Side chains at the interface of a minibinder and a Dabb family protein

The target is a Dabb family protein from Chitinophagaceae, possibly a single domain of it: MKKTAYIFSLFASIVFANNLSAQTGSPLHLLRHIVIITFKTDSSGDSIKALDDTYTALSKSSLVKDFELGVNVSARDTALVKHVYVTTFASKDDMKGYSKNPEYARLFKLSLPIADDVTVVDYWVNK

The starting binder has 64 residues: MTIEEAAKRLKEKHSGNFFESDEGSYYEFDGEEFLKLRKDIEDIVKEMNGTKEDFLAIIDAAFN

A model of the two together, with the target as the first chain:
Amino acid sequence: MKKTAYIFSLFASIVFANNLSAQTGSPLHLLRHIVIITFKTDSSGDSIKALDDTYTALSKSSLVKDFELGVNVSARDTALVKHVYVTTFASKDDMKGYSKNPEYARLFKLSLPIADDVTVVDYWVNK
Amino acid sequence: MTIEEAAKRLKEKHSGNFFESDEGSYYEFDGEEFLKLRKDIEDIVKEMNGTKEDFLAIIDAAFN
Repeated sequence: MKKTAYIFSLFASIVFANNLSAQTGSPLHLLRHIVIITFKTDSSGDSIKALDDTYTALSKSSLVKDFELGVNVSARDTALVKHVYVTTFASKDDMKGYSKNPEYARLFKLSLPIADDVTVVDYWVNK
Repeated sequence: MTIEEAAKRLKEKHSGNFFESDEGSYYEFDGEEFLKLRKDIEDIVKEMNGTKEDFLAIIDAAFN
């Protein structure tokens, strides 16, 4: 028995995928999923690396079209470490399938103890 | 309160973010929901007079 879940991000008032062609892997639209984490000042480098490594491992999924990990350099003089994880999917269905990977739970286990702030942004990109 | 009871209480409060399917468990959080979840874990640990180990154990039980 399969459950259907509707995923509406915090942007439900603005963001709706285009028509059904996006569900069939249309080349016209890609979904960018961005997670920005600001780490607590007492977070160890090893704990941050473990999270980065987990994101990198998940990026090997056949559902991921592209992945980029960035370390913020735009803050002038800050003690806070901030990482950006950009994961690109062909559709919302592919992003949902990605979130069902058993290793996805590990992202939460690793980030909950060390994150000071988290921002999630999803947006469509013409390809 | 046991770790298992704490994790159940947490998941019930955040039921809109924890999902089950034929393909397994999955989770959907935005940044604000993530931070609320963490605060609720901290509050439960305080209620238990618990430790950092209890904090981590609740997470492990909730995201299993």

The site runs from the target's helical residues K96 to L112, through a loop at P113 to A115, into a strand at D116 to V120, with target K40 nearby. The binder meets it with its second strand, the flanking loops, and its second and third helices. All structures and binding outcomes here are computational predictions, and none has been measured. Each variant is built from the best design so far and compared with it, and every swap is in the binder.

What happens with D22→E, A62→L and N64→S? Predicted binding is stronger, and this becomes the best design so far. Loop position 22 and helix position 62 make no lasting contact before or after. The terminal S64 now grazes target K109, and the backbone of binder F63 gains a hydrogen bond to that lysine. The binder's tail may sit better, but no single swap can be credited.

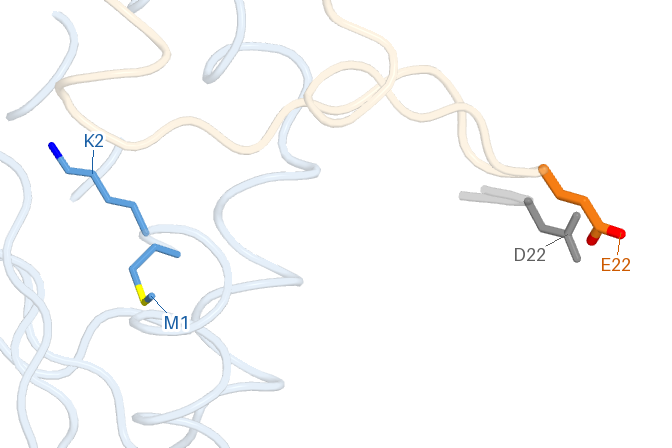
D22→E near target M1 and K2, with the old side chain gray, the new one orange and target residues blue. Each close-up shows one of several predicted models, with close polar atoms joined by dashes; the text goes by what most predictions agree on, which may be fewer bonds.

How do D30→S, E32→S and F55→L fare? The modelled interface is about as good as before, so the swaps are not kept. Position 30 still brushes target V120, and position 32 stays out of contact. In the third helix, leucine loses the phenylalanine's contact with target P113, and the bond from binder F63 to target K109 goes too. These losses seem tolerable or are offset.

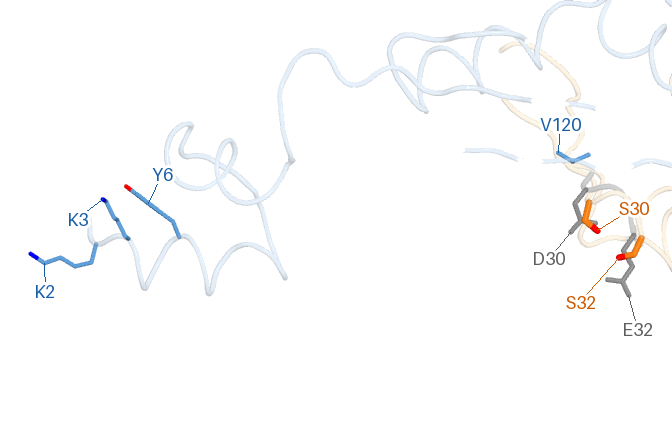
D30→S and E32→S with target K2, K3, Y6 and V120.

What comes of pairing Y27→L with F63→W? Predicted binding is much weaker. On the binder's strand, leucine keeps target F108 but no longer reaches A105. In the third helix, tryptophan picks up target A105 while giving up L112 and the backbone bond to K109. Both swaps stay hydrophobic, which suggests that shape matters on this patch.

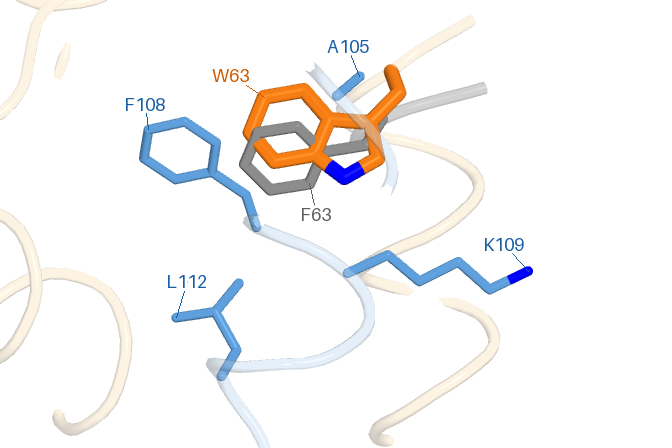
F63→W with target A105, F108, K109 and L112.

What about F29→V with R38→W? The change is computed to be highly unfavorable, and the binder cannot be placed reliably. Loop residue F29 had rested on target F108, while R38 in the second helix lay against target L112 and hydrogen-bonded to the A115 backbone. Valine has less reach and tryptophan is bulky and rigid, so either might disturb the fit.

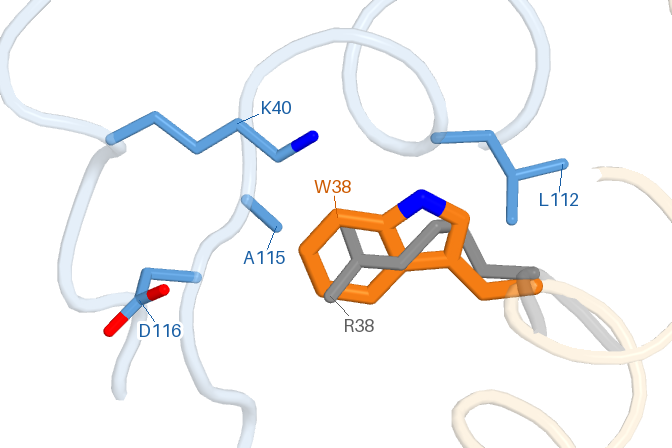
R38→W, laid onto the earlier design's pose, with target K40, L112, A115 and D116.

What do D30→Y, L37→V and R38→V do? The modelled interface deteriorates sharply, leaving no trustworthy binding arrangement. Binder L37 and R38 both leaned on target L112, and D30 only skimmed V120. Valine is shorter, suits helices poorly and has no side-chain hydrogen-bond donor, though the large new tyrosine could also be responsible.

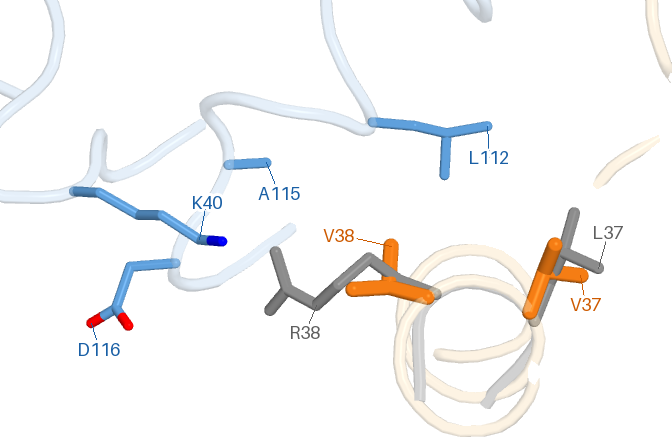
R38→V and L37→V with target K40, L112, A115 and D116.

How does the binder respond to F29→A and R38→N? Predicted binding is weaker. Alanine loses target F108, while asparagine stays against L112 and bonds to its backbone instead of A115's. Binder E28 gains contacts with target K96 and S99, but E23 loses its salt bridge to K100, Y27 leaves A105, and F63 loses its bond to K109. The missing ring at position 29 may let the neighboring strand settle differently.

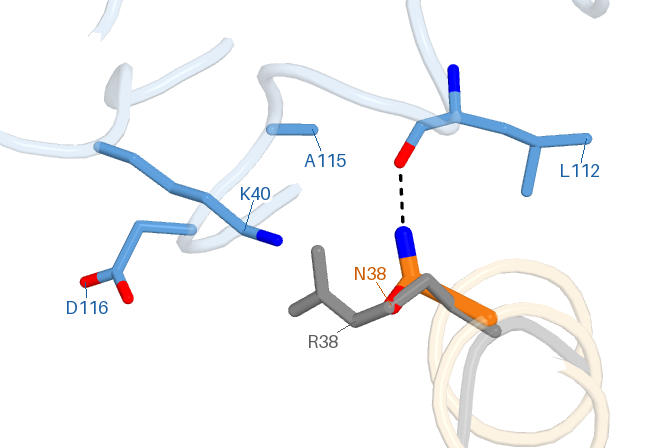
R38→N with target K40, L112, A115 and D116.

What follows from R38→E and I59→W? Predicted binding is far weaker, and no dependable pose emerges. Glutamate could complement target K40, but it cannot donate arginine's hydrogen bond to the backbone. I59, in the third helix, had nestled against target K109, L112 and P113, where tryptophan may be too large.

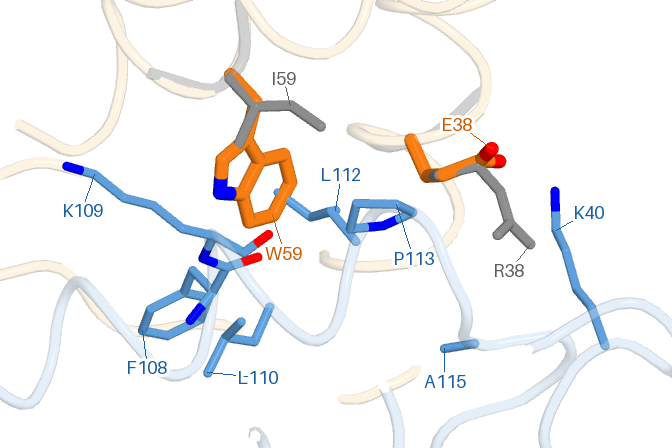
I59→W and R38→E, laid onto the earlier design's pose, with target K40, K109, L112, P113 and A115.

How do Y26→R and L35→E compare? The pair is computed to be unfavorable. On the strand, arginine keeps tyrosine's contacts with target K96 and K100 and adds S99, but brings positive charge close to K96. Glutamate replaces a leucine lying against target D117, putting acid beside acid. Repulsion plausibly outweighs the new hydrogen bonds from binder E35 and R38 to the backbone of target V118 and D116, respectively.

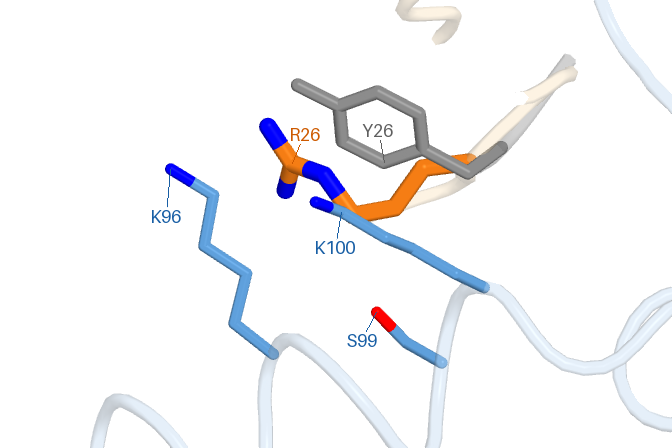
Y26→R with target K96, S99 and K100.

What is the effect of E23→K, Y26→N and F34→M? The modelled interface deteriorates greatly. The charge reversal removes the salt bridge to target K100, and asparagine no longer reaches K96. In the second helix, F34 had spanned target F108, S111, L112, A115 and V118, whereas methionine misses S111 and A115. Binder L37 also leaves target L112, so the blame cannot be narrowed to one place.

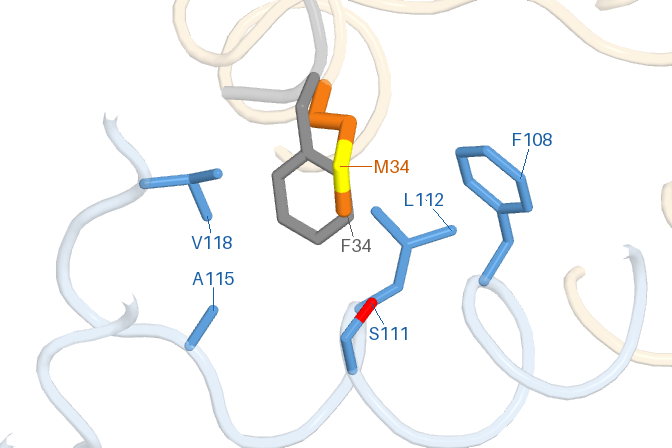
F34→M with target F108, S111, L112, A115 and V118.

Where do E33→N and F63→L lead? Predicted binding is much weaker. Position 33 is out of contact either way, but leucine trades target K109 and L112 for A105, keeping F108. The binder shifts: L37 and I59 reach target F108 and D60 pairs with K109, while E23, Y27 and L35 lose target K100, A105 and D117, respectively. The phenyl ring may help hold the original alignment.

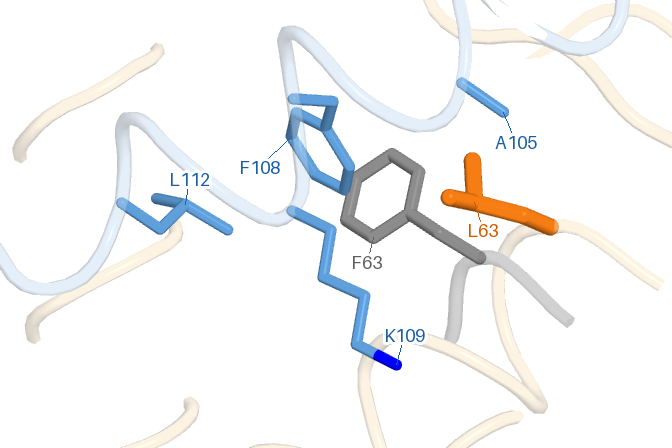
F63→L with target A105, F108, K109 and L112.

What happens when E23→V joins D30→F? The result is computed to be very unfavorable. The new loop phenylalanine lies against target F108, V118 and V120, but valine cannot form the salt bridge to K100. The binder moves, with Y26 gaining target S99, Y27 losing A105 and F63 losing its bond to K109. The extra hydrophobic contact apparently fails to repay these losses.

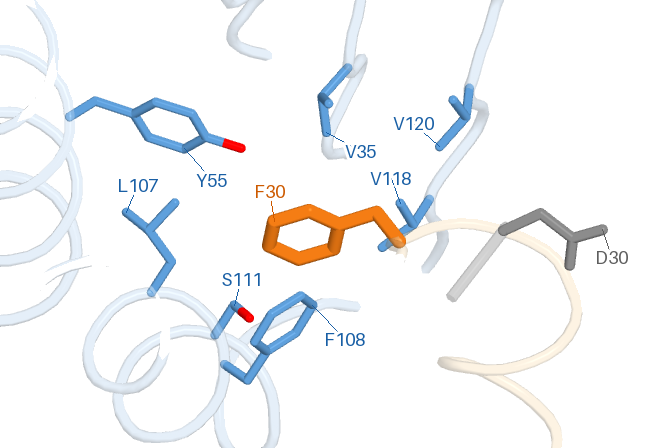
D30→F with target V35, F108, V118 and V120.

How do E33→A and F63→Y perform? The modelled interface deteriorates markedly. Position 33 remains clear of the target. Tyrosine retains target F108, K109 and L112 and adds A105, and binder F29 reaches target V35, but the backbone bond to K109 and binder E23's salt bridge disappear. The added hydroxyl may fit poorly, although the contacts hardly explain so large a drop.

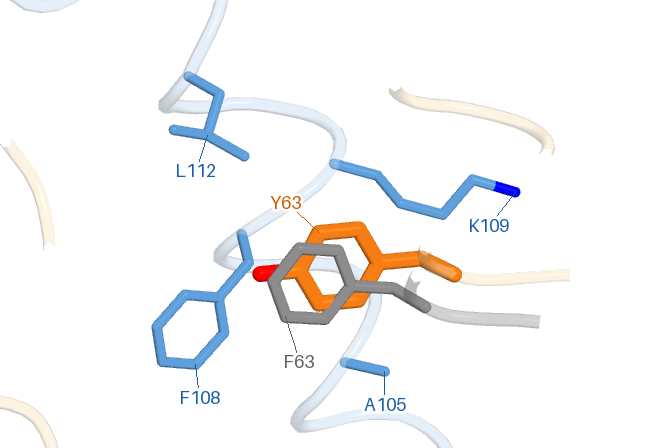
F63→Y with target A105, F108, K109 and L112.

What results from E22→D, E42→R and S64→N? Predicted binding is weaker. Positions 22 and 64 regain their starting residues, ending the light touch on target K109, and binder L37 leaves target L112. In the second helix, E42 had formed a salt bridge with target K40. Arginine turns that attraction into repulsion, a likely contributor.

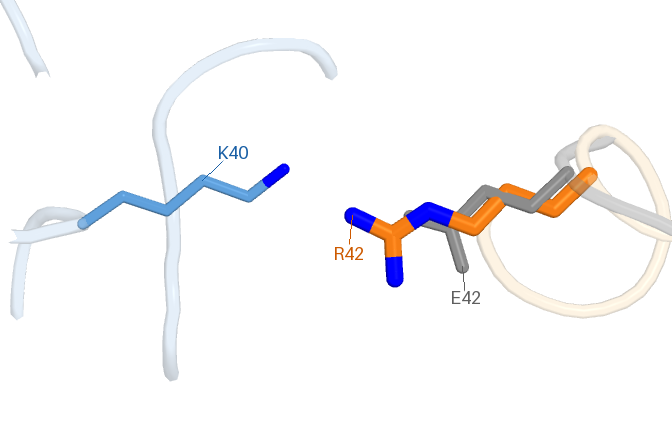
E42→R with target K40.

What do Y26→G and R38→I bring? The combination is computed to be strongly unfavorable. Glycine has no side chain to lay along target K96 and K100, and only grazes S99. Isoleucine keeps target L112 but cannot make arginine's hydrogen bond. The binder shifts and its F34 loses target A115, suggesting a loosened hold at both ends of the site.

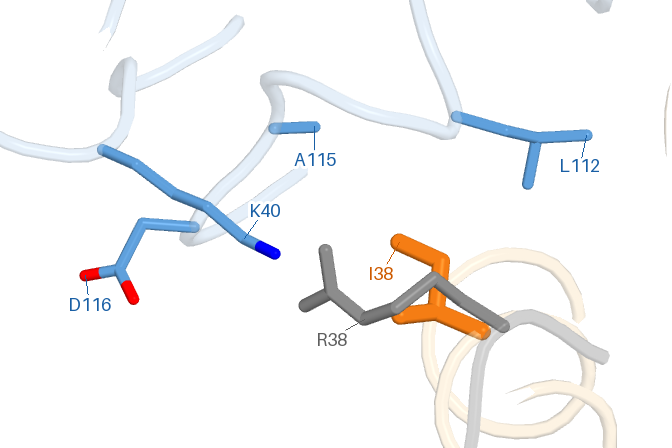
R38→I with target K40, L112, A115 and D116.

How does R38→K work out alongside K52→E? The modelled interface improves, and this becomes the best design so far. Lysine stays against target L112, bonds to its backbone in place of A115's, and avoids arginine's close approach to the positive K40. Binder F55 gains target L112, while L37 largely withdraws from it and F63 loses its bond to K109. Lysine plausibly keeps a useful donor with less repulsion, but position 52, though never in steady contact, could contribute through overall charge.

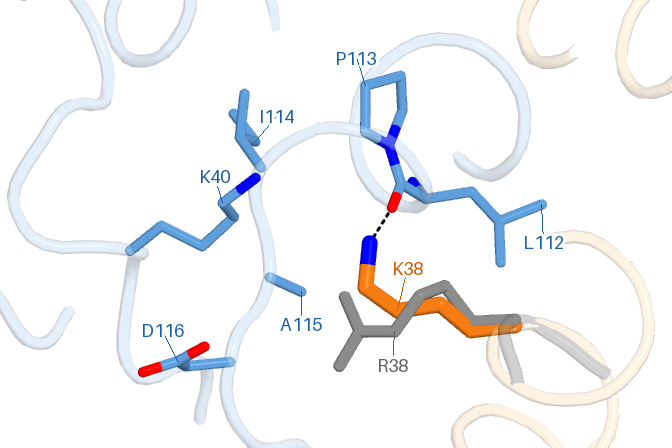
R38→K with target K40, L112, P113, A115 and D116.

What is the outcome of Y27→F and E28→H? Predicted binding is weaker. Without the hydroxyl, the ring at position 27 keeps target A105 but loses F108. Histidine in the adjoining loop gives up glutamate's faint contact with target K96, along with a negative charge suited to that lysine. Either loss could matter.

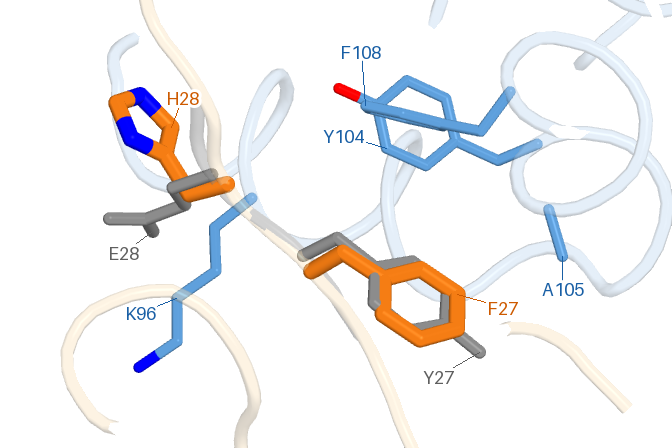
Y27→F and E28→H with target K96, Y104, A105 and F108.

What about F29→Y, E33→Q and K38→F together? The modelled interface deteriorates severely, and the binder's placement becomes uncertain. E33 had no lasting contact. Tyrosine adds a polar group to the ring that met target F108, and phenylalanine removes the donor that bonded to the L112 backbone. This fits a need for polarity at position 38 without isolating it.

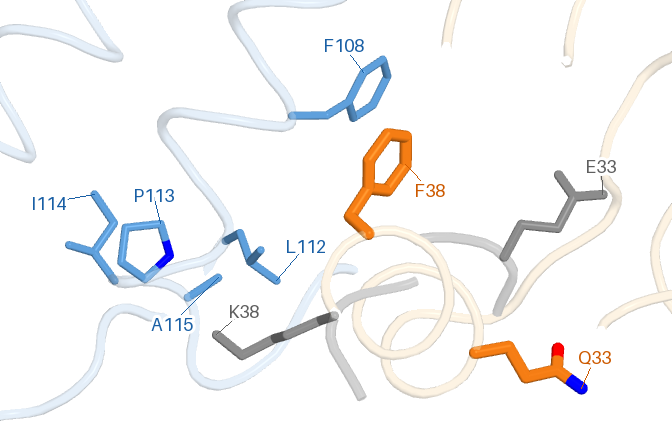
K38→F and E33→Q with target F108, L112, P113 and A115.

How do Y27→F, L35→Y and L56→M turn out? Predicted binding is far weaker. Phenylalanine again holds target A105 without F108, and tyrosine at position 35 loses leucine's contact with D117. Methionine in the third helix still meets target P113, but neighboring binder I59 no longer does. These scattered packing losses probably add up.

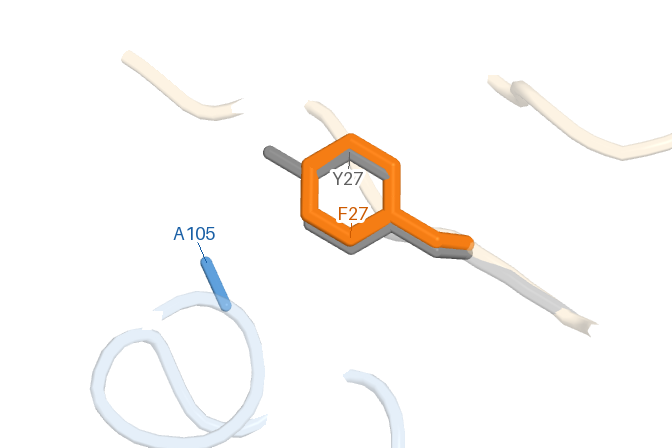
Y27→F near target A105, with the old binder laid onto the new pose.

What changes with Y26→E and L37→M? The swaps are computed to be unfavorable. Glutamate forms a salt bridge with target K100 but loses K96, and methionine drops leucine's slight contact with L112. A ring lying along the hydrocarbon stems of both lysines may be worth more than an added charge pair.

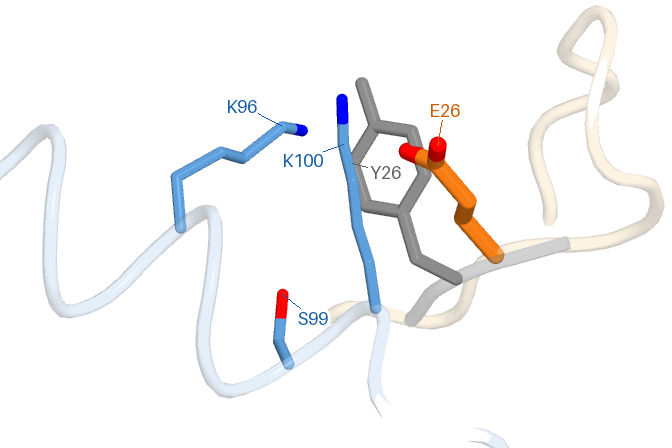
Y26→E with target K96, S99 and K100.

The best design overall carries D22→E, R38→K, K52→E, A62→L and N64→S. Its interface is modelled with confidence, and its predicted binding is much stronger than that of the starting binder.

Its sequence is: MTIEEAAKRLKEKHSGNFFESEEGSYYEFDGEEFLKLKKDIEDIVKEMNGTEEDFLAIIDALFS

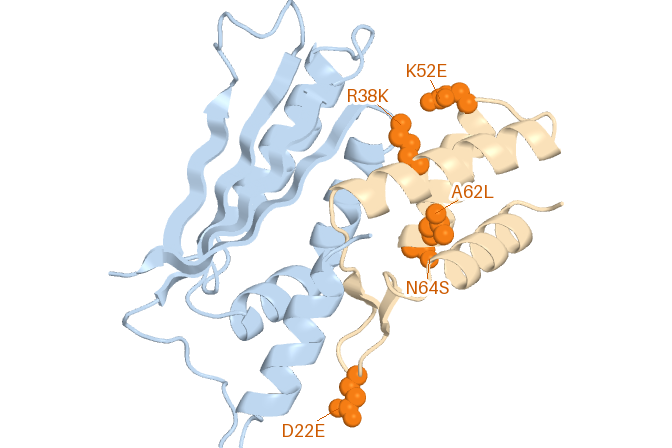
The whole final complex, with the target pale blue, the binder pale orange and side chains that differ from the start as orange spheres.

What does this target want from a binder? Because the swaps came in groups, each preference is an inference. The predictions favor a closely fitted hydrophobic surface around target F108 and L112, made from phenylalanines at binder positions 29, 34 and 63, tyrosine at 27 and isoleucine at 59. Binder L56 and the seemingly more tolerant F55 cover target P113, and L35 lies against target D117.

At the edges, the predictions favor tyrosine at binder position 26 along target K96 and K100, and glutamates at 23 and 42 to complement target K100 and K40. Position 38 does best with a flexible hydrogen-bond donor, here lysine, that reaches the target backbone while staying clear of K40. They disfavor like charges beside target K40, K96 or D117, hydrophobic or acidic residues at binder position 38, large rings at 30, and reshaping the central aromatic side chains, even by one hydroxyl.